The target is a type VI secretion system-associated lipoprotein from a BD1-7 clade bacterium.

Target sequence: MKSRLNPLTKMAALLTATMMLLLSTACSSNKNKDLEVDTYLNTSSTINPDISGESRPVNLSIFYLTDVSNFTKAGFYDLYSKPEQTLGDQLLKVTRLQAQADEDKEIELDAPPETKAIAVIAAFRDVDQAKWGDHVLTPEKCFMGCKPGLKGEELVIEVKRLSVDIALKD

Starting minibinder: QERKELQKQFLDYQQDFIAKLIKKNNNYILTDEDEKFFEAFFKLFEQYRKSGAKFPPNDEDFLKFLEEFKKQ

This is the structural model for those sequences.
């Protein structure tokens, strides 16, 4: 025996199942109507020191949210490792990037139009001593009703030794 | 507390690896392909956490892990 499945047939079945799973997880991506939001990323020369005190890069995760309640209740590692499970239906999109020390960069974030808050977390090595997260509410644009609006807005993300901050510019 | 030390070692390792990917790609925002490596690190961390093995892995074991993960 075992003529049940040859190695090629088993491999094809595994690849097919993997592709279907990947397609399922990718179906949440939006294809249009994201708003370009110019974002200033400013980092100090001393960010995220390692055990020797030398500054290291820090991974940032940016969450586009319809509500901040799940974000503000969550711990760092749940947000970092399993944000979809942690934030549930309040999470519209995640953008991940890495901050390097001593940089002032303009980056472009693409925010879903229904975004009501933008949150950031920073994977500081010394997370227990860090202000590792922050959020900013999108302003309401009150013209013929009030709705969230990031159009024309700019963001500032500041990364310092053990803190991350996000705010609207102006 | 040993888990908090393991988490620090994991973050050091992951962020060093991501820094190399970013330099190679000349990019600061993670691509969809980069996100696969990001996910792989969480699976690696859970394996080490459950087994009690010392983190970080040696280079050979990490490369083997990545090759297996890419085949999924």
């Amino acid at each position: 025996m075992k003529s049940r499945l040859n190695p090629l047939t088993k491999m094809a079945a595994l690849l097919t199942a993997t592709m279907m799973l990947l397609l399922s997880t990718a179906c949440s991506s939006n294809k249009n109507k994201d708003l370009e939001v110019d974002t200033y990323l400013n980092t100090s020369s001393t960010i995220n020191p390692d055990i020797s005190g030398e500054s290291r890069p820090v991974n940032l995760s940016i969450f586009y949210l319809t509500d901040v309640s799940n974000f503000t209740k969550a711990g760092f590692y749940d947000l970092y490792s399993k944000p979809e499970q942690t934030l549930g239906d309040q999470l519209l999109k995640v953008t991940r990037l890495q901050a390097q020390a001593d940089e002032d960069k303009e980056i472009e974030l693409d925010a879903p139009p229904e975004t009501k808050a933008i949150a950031v977390i920073a994977a500081f090595r010394d997370v227990d001593q860090a202000k590792w997260g922050d959020h900013v509410l999108t302003p309401e644009k009150c013209f013929m009703g009030c709705k969230p609006g990031l159009k024309g807005e700019e963001l500032v993300i500041e990364v310092k030794r053990l803190s991350v901050d996000i705010a609207l510019k102006d | 507390q040993e888990r908090k030390e393991l988490q620090k070692q994991f973050l050091d390792y992951q962020q060093d690896f991501i820094a190399k990917l970013i330099k190679k790609n000349n990019n600061y925002i993670l691509t969809d392909e980069d996100e696969k490596f990001f996910e792989a690190f969480f699976k690696l961390f859970e394996q080490y956490r459950k087994s009690g093995a010392k983190f970080p892995p040696n280079d050979e074991d990490f490369l083997k892990f990545l090759e297996e993960f890419k085949k999924q």

Every structure and binding outcome here comes from computer prediction, and nothing has been measured.

As long as K8Y and E46L are included, the binder is predicted to underperform the running best, which for now is the starting sequence. Lys8, on the binder's first helix, forms a salt bridge with the target's Asp126 while resting against the like-charged Arg125. Tyrosine still rests there, but offers Asp126 only a hydrogen bond. Position 46, on the second helix, makes no lasting target contact as glutamate or leucine, and the binder's Leu30 loses touch with the target's Leu97. Giving up the charge pair may be the cost, though the two mutations can't be separated.

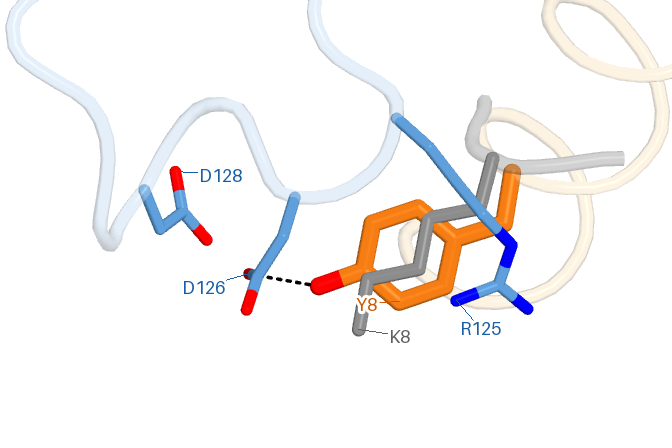
K8Y near the target's Arg125, Asp126 and Asp128, with the old side chain in gray, the new one in orange and target residues in blue. These views use one predicted model apiece and draw its polar contacts as dashes; some don't hold up in repeat predictions, and the text doesn't count them.

The next design carries K4R and L11M, both on the first helix, and it trails the running best in predicted binding. Arginine keeps the salt bridge that Lys4 makes with the target's Asp128. Methionine lies against the target's Tyr80, as Leu11 does, and also reaches Phe76. The contacts show no obvious loss, although longer, more flexible side chains can cost more to hold in place.

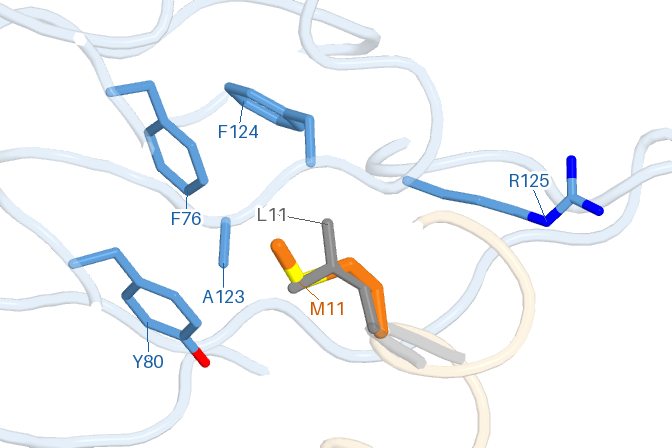
L11M beside the target's Phe76, Tyr80, Ala123, Phe124 and Arg125.

F45Y comes with a flag for a large predicted loss of affinity. Phe45, on the binder's second helix, sits against the target's Tyr77. Tyrosine adds only a hydroxyl, yet the complex no longer settles into a reliable pose. Perhaps the polar tip is hard to accommodate among these particular neighbors, but there are no trustworthy contacts to check that against.

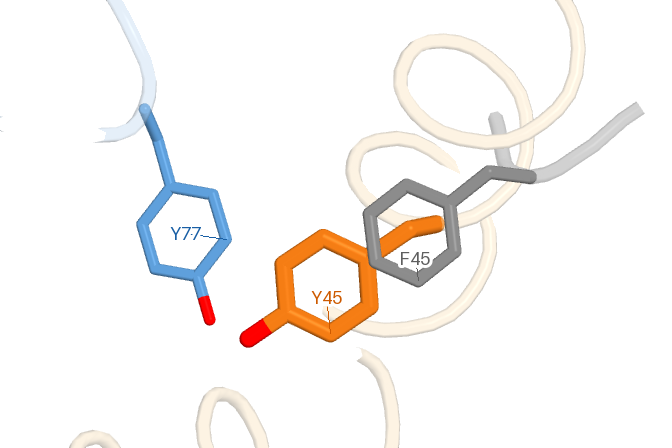
F45Y and the target's Tyr77.

With K8Y and F42L included, the binder is expected to fall short of the running best. Tyr8 again leans on the target's Arg125, this time without even a hydrogen bond to Asp126. On the second helix, leucine preserves the contacts of Phe42 with the target's Tyr80 and Ser81, and the binder's Asp12 picks up a salt bridge with the target's Arg56. Both K8Y designs give up the Asp126 salt bridge and both do worse, which casts suspicion on that mutation without isolating it.

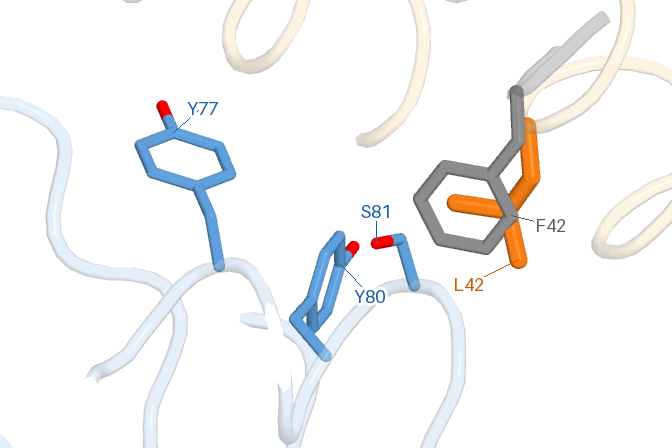
F42L next to the target's Tyr77, Tyr80 and Ser81.

Here is the binder carrying F10Y, which is modelled to bind far less well than the running best. Phe10, on the first helix, only grazes the target's Tyr77 and Tyr80, and tyrosine holds no stable contact at all. The pose shifts, and the binder's Lys4 loses its salt bridge with the target's Asp128. So light a contact hardly explains so large an effect. The phenylalanine may help hold the binder's own shape, in a spot that dislikes a hydroxyl.

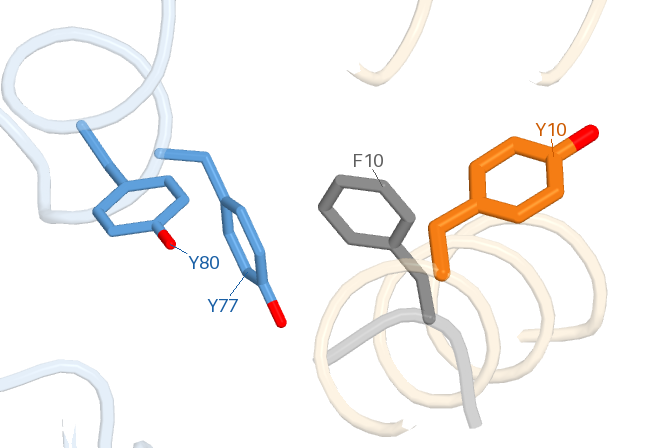
F10Y with the target's Tyr77 and Tyr80.

The flag on K4I reads: little or no predicted change in affinity. Isoleucine cannot make the salt bridge that Lys4 forms with the target's Asp128, and it just brushes that residue. The charge pair appears to be dispensable, as exposed salt bridges often are when water competes for both partners. With no gain, the running best keeps its lysine.

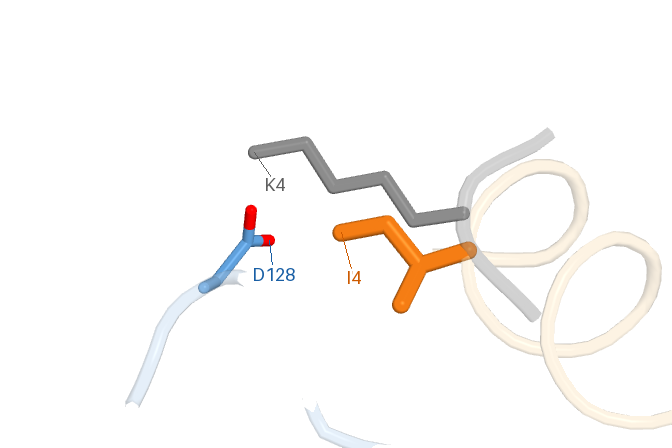
K4I beside the target's Asp128.

As long as D12W is present, the binder is predicted to lag far behind the running best. Asp12, on the first helix, forms a salt bridge with the target's Arg125. Tryptophan can lie against that arginine but cannot balance its charge. The binder's Lys8 also loses its salt bridge with the target's Asp126, and a new contact between the binder's Leu11 and the target's Ala123 is evidently poor compensation. This spot seems to want a negative charge more than a large surface.

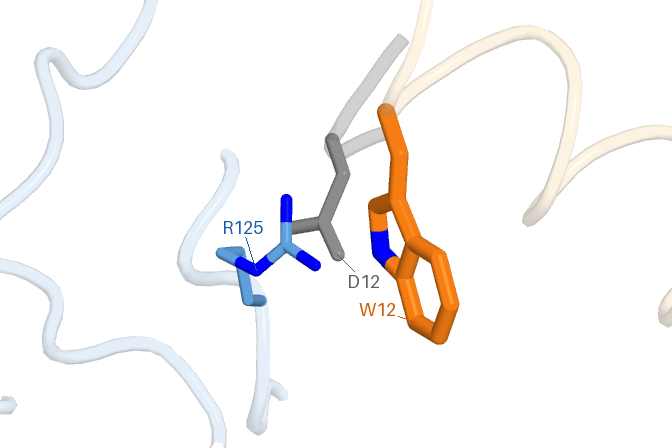
D12W against the target's Arg125.

This design carries Y28T and outperforms the running best in predicted binding. Position 28 lies in the binder's loop, where tyrosine makes a backbone-to-backbone hydrogen bond with the target's Gln98 and touches Ile107. Threonine keeps both, while adding contact with Leu97 and a hydrogen bond to Lys105. Elsewhere, the binder's Ile29 settles against the target's Thr95 and its Asp12 pairs with Arg56, though its Ile22 leaves Gln98.

Threonine is small, and its branched side chain favors an extended backbone, so it plausibly helps the loop lie snugly along the target's strand. Y28T is carried forward in the new running best.

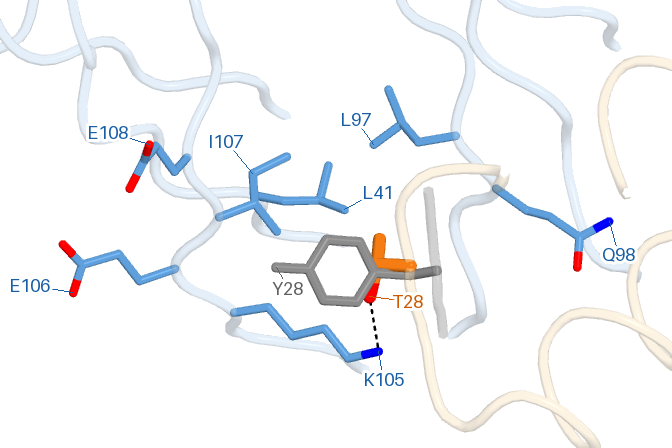
Y28T among the target's Leu41, Leu97, Gln98, Lys105, Glu106, Ile107 and Glu108.

Together, F10M and E39Y are flagged for a steep drop in predicted affinity. Methionine skims the target's Tyr77 much as Phe10 does. Glu39, on the second helix, has a salt bridge with the target's Arg96, which tyrosine replaces with packing on that residue and hydrogen bonds to it and Glu84. Meanwhile the binder's Asp12 lets go of the target's Arg56, and Thr28 slips off the target's Ile107. The lost charge pairs could be responsible, but so could removing the ring at position 10.

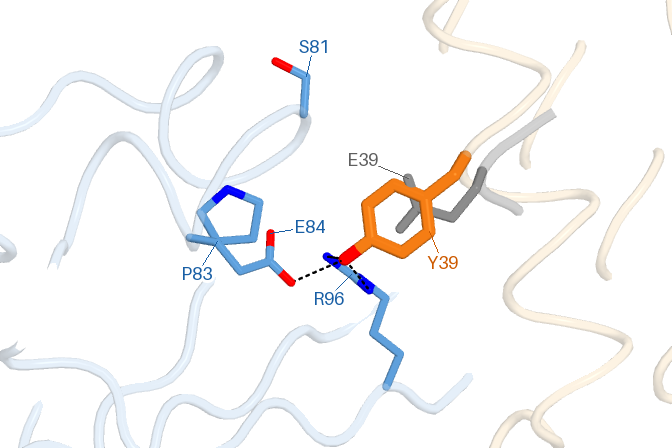
E39Y near the target's Ser81, Pro83, Glu84 and Arg96.

With Q14M and Q15R in the first helix, the binder is expected to do far worse than the running best. Gln14 lies against the target's Tyr80 and hydrogen-bonds to it. Methionine gives that up, leaving a backbone hydrogen bond to Asn59. Gln15 nestles against the target's Val58 and Asn59 and hydrogen-bonds to the backbone of Asn59 and Ala123, whereas arginine lies on Pro57 and the positively charged Arg56.

The binder's Asp12 and Asp16 both lose their salt bridges with Arg56. Crowding that arginine with a like charge is a plausible problem, though the lost hydrogen bonds may matter as well.

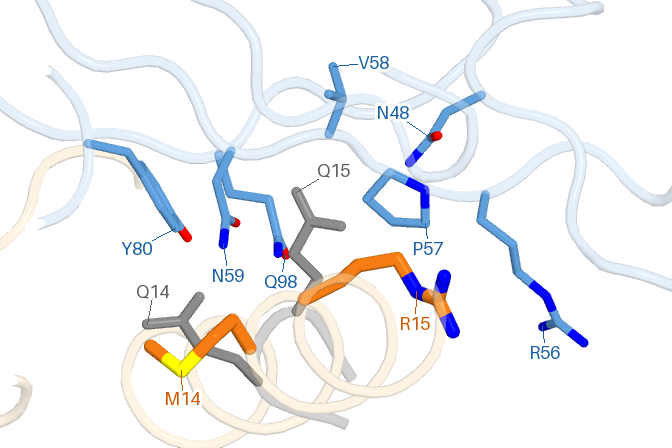
Q15R and Q14M with the target's Asn48, Arg56, Pro57, Val58, Asn59, Tyr80 and Gln98.

Now the binder carries F42I and F45Y, and it is predicted to bind better than the running best. Phe42 at this point touches the target's Tyr77, Tyr80 and Ser81, while the smaller isoleucine touches only Ser81. Tyr45 keeps the contact with Tyr77, and the binder's Glu46 gains a hydrogen bond to that same residue. The binder's Ile18 loses contact with the target's Gln98.

F45Y alone did very badly in the starting sequence, so context matters. Trimming position 42 may make room for the hydroxyl and let Glu46 approach, but Thr28 is also present now, and F42I is untested alone. Both mutations join Y28T in the running best.

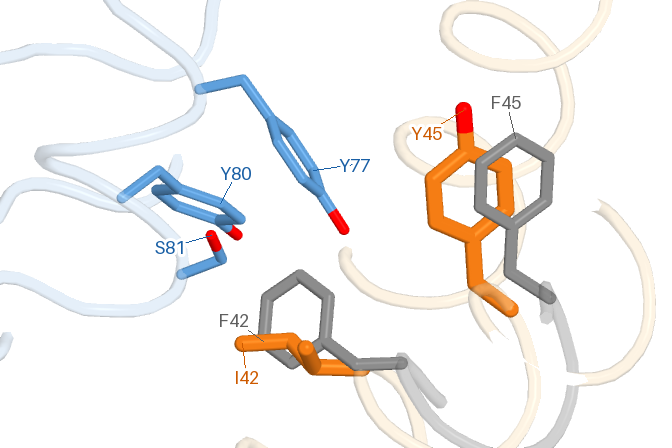
F42I and F45Y facing the target's Tyr77, Tyr80 and Ser81.

L30F draws a flag for a large loss of computed affinity. In the binder's loop, Leu30 shares a backbone hydrogen bond with the target's Arg96 and lies against Arg96 and Leu97. Phenylalanine does all of the same. The losses appear on the first helix, where Asp12 parts from the target's Arg56 and Gln15 drops its backbone hydrogen bond with the target's Gln98. The bulkier ring may nudge that helix out of place.

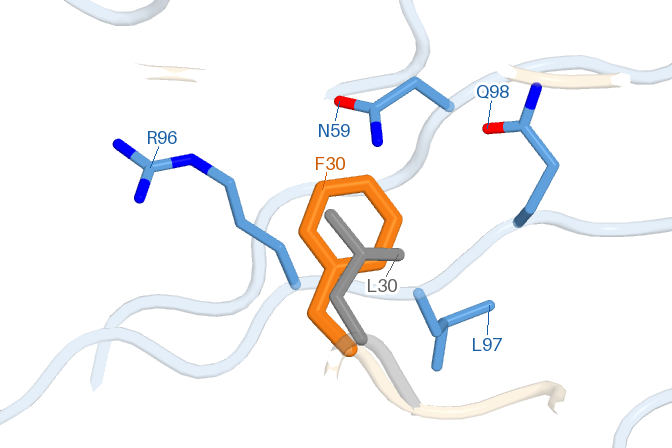
L30F beside the target's Asn59, Arg96, Leu97 and Gln98.

When Q15M and L30F are included together, the binder is predicted to track the running best closely. Methionine cannot reproduce the hydrogen bonds from Gln15 to the backbone of the target's Asn59 and Ala123, but it covers Pro57, Val58 and Asn59 and retains the backbone bond with Gln98. Phe30 keeps the leucine's contacts and extends to Gln98, while the binder's Ala19 and Ile29 lose the target's Pro57 and Thr95, respectively.

Since L30F alone fares so poorly, Q15M appears to compensate, perhaps because a flexible side chain can adapt to the larger ring. Neither mutation is kept.

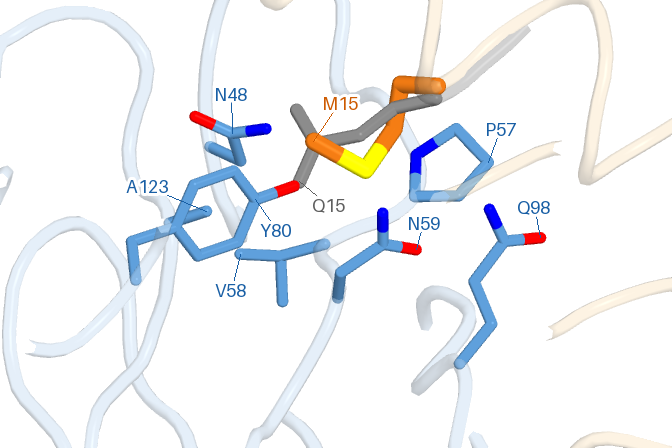
Q15M among the target's Asn48, Pro57, Val58, Asn59, Tyr80, Gln98 and Ala123.

With I29D, the binder falls far below the running best in modelled binding. Ile29 sits against the target's Thr95, between the two loop residues that bond to the target's backbone. Aspartate makes no lasting contact, and the binder adopts a different pose. It is charged and poorly suited to strand-like geometry, so it may undermine the loop's alignment as well as remove a hydrophobic contact.

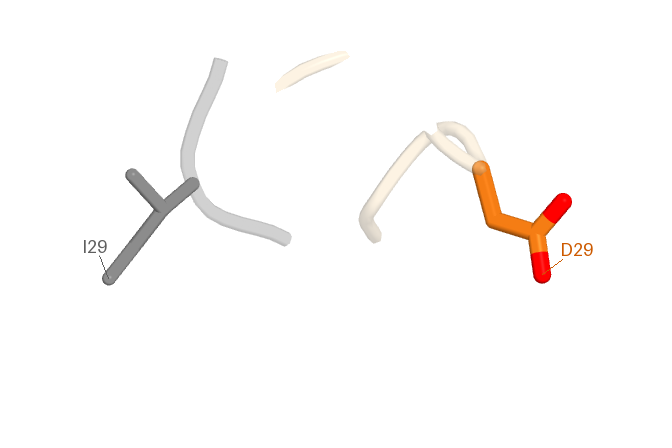
I29D, with the old binder laid onto the new pose and no target residue near enough to be drawn.

For T31S, the flag is a likely no-op for predicted affinity. Neither threonine nor serine at this loop position stays in contact with the target, and the one addition is a backbone hydrogen bond between the binder's Ala19 and the target's Gln98. Removing a methyl group here seems to matter little, and Thr31 stays.

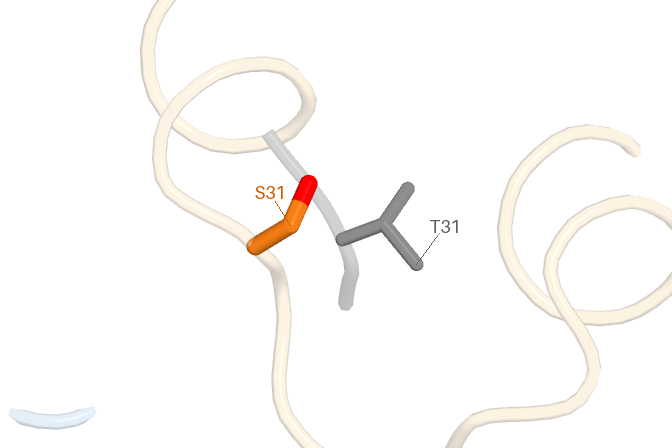
T31S, with no target residue close enough to be drawn.

As long as Q7L and Q15M are included, the binder is expected to underperform the running best by a wide margin. Gln7, on the first helix, lightly touches the target's Phe76, Tyr77 and Val127, and leucine packs more firmly against the two aromatic rings. But the pose shifts. Met15 now lies on the target's Arg56 and Pro57 without the glutamine's hydrogen bonds, while the binder's Asp12 loses Arg56 and its Thr28 loses Leu97. Methionine was tolerated alongside Phe30, so the harm could come from Leu7 or from a different setting for Met15.

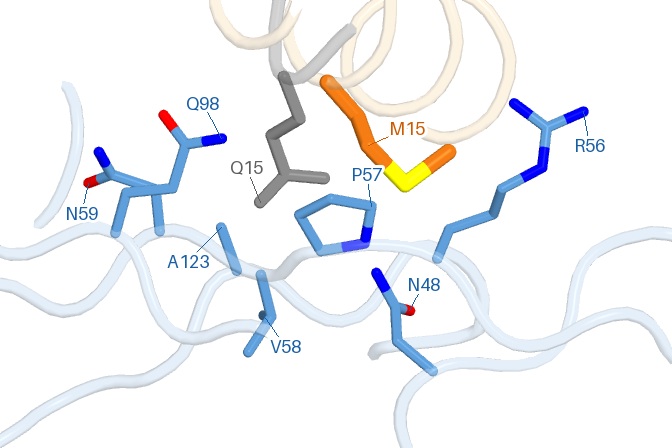
Q15M with the target's Asn48, Arg56, Pro57, Val58, Asn59, Gln98 and Ala123.

Here the binder carries F10Y on top of the accumulated mutations, and its predicted binding is far weaker than that of the running best. Phe10 now rests against the target's Tyr80, which tyrosine only grazes. The binder's Glu39 loses its salt bridge with the target's Arg96, although its Ile42 gains contact with Tyr80 and its Ala19 a backbone bond to Gln98. The extra hydroxyl has now been costly in two settings, suggesting a real preference for phenylalanine.

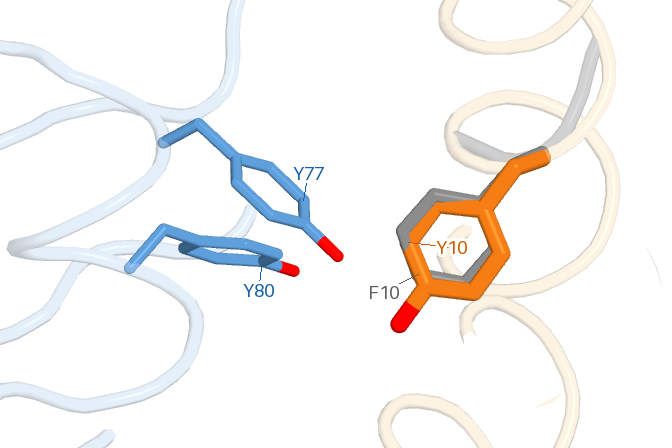
F10Y next to the target's Tyr77 and Tyr80.

The best design overall combines Y28T, F42I and F45Y. It is predicted to bind far better than the starting binder, with a confidently modelled interface.

Final sequence: QERKELQKQFLDYQQDFIAKLIKKNNNTILTDEDEKFFEAFIKLYEQYRKSGAKFPPNDEDFLKFLEEFKKQ

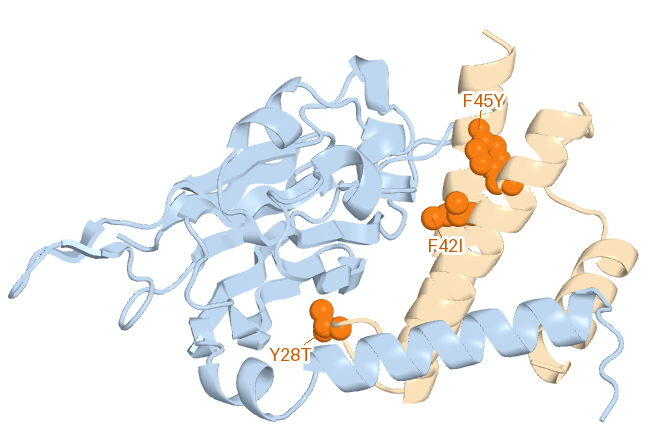
The whole final complex, with the target in pale blue, the binder in pale orange and side chains that differ from the start as orange spheres.

The predictions favor a binder that surrounds the target's Tyr77 and Tyr80 with well-fitted, largely hydrophobic side chains. The binder's Phe10, Leu11, Gln14 and Phe38 meet Tyr80, while Tyr45 and Glu46 meet Tyr77. Tyrosine at 45 is favored only in the setting that includes Ile42 and Thr28, and tyrosine at 10 is best avoided.

Along the target's strand from Thr95 to Gln98, the predictions favor a loop that pairs backbone to backbone, with a small threonine at 28, hydrophobic isoleucine at 29 and leucine at 30. Aspartate at 29 is disfavored, as is phenylalanine at 30 without a compensating change.

They also favor acidic side chains facing the target's arginines: Asp12 for Arg56 and Arg125, Asp16 for Arg56, and Glu35 and Glu39 for Arg96. Asp12 has the most direct support. Lysine at 8, paired with the target's Asp126, and hydrogen-bonding glutamine at 15 look like the safest choices, while positions 4 and 31 allow some freedom. Above all, the predictions discourage trading a well-placed charge pair near these arginines for extra aromatic bulk.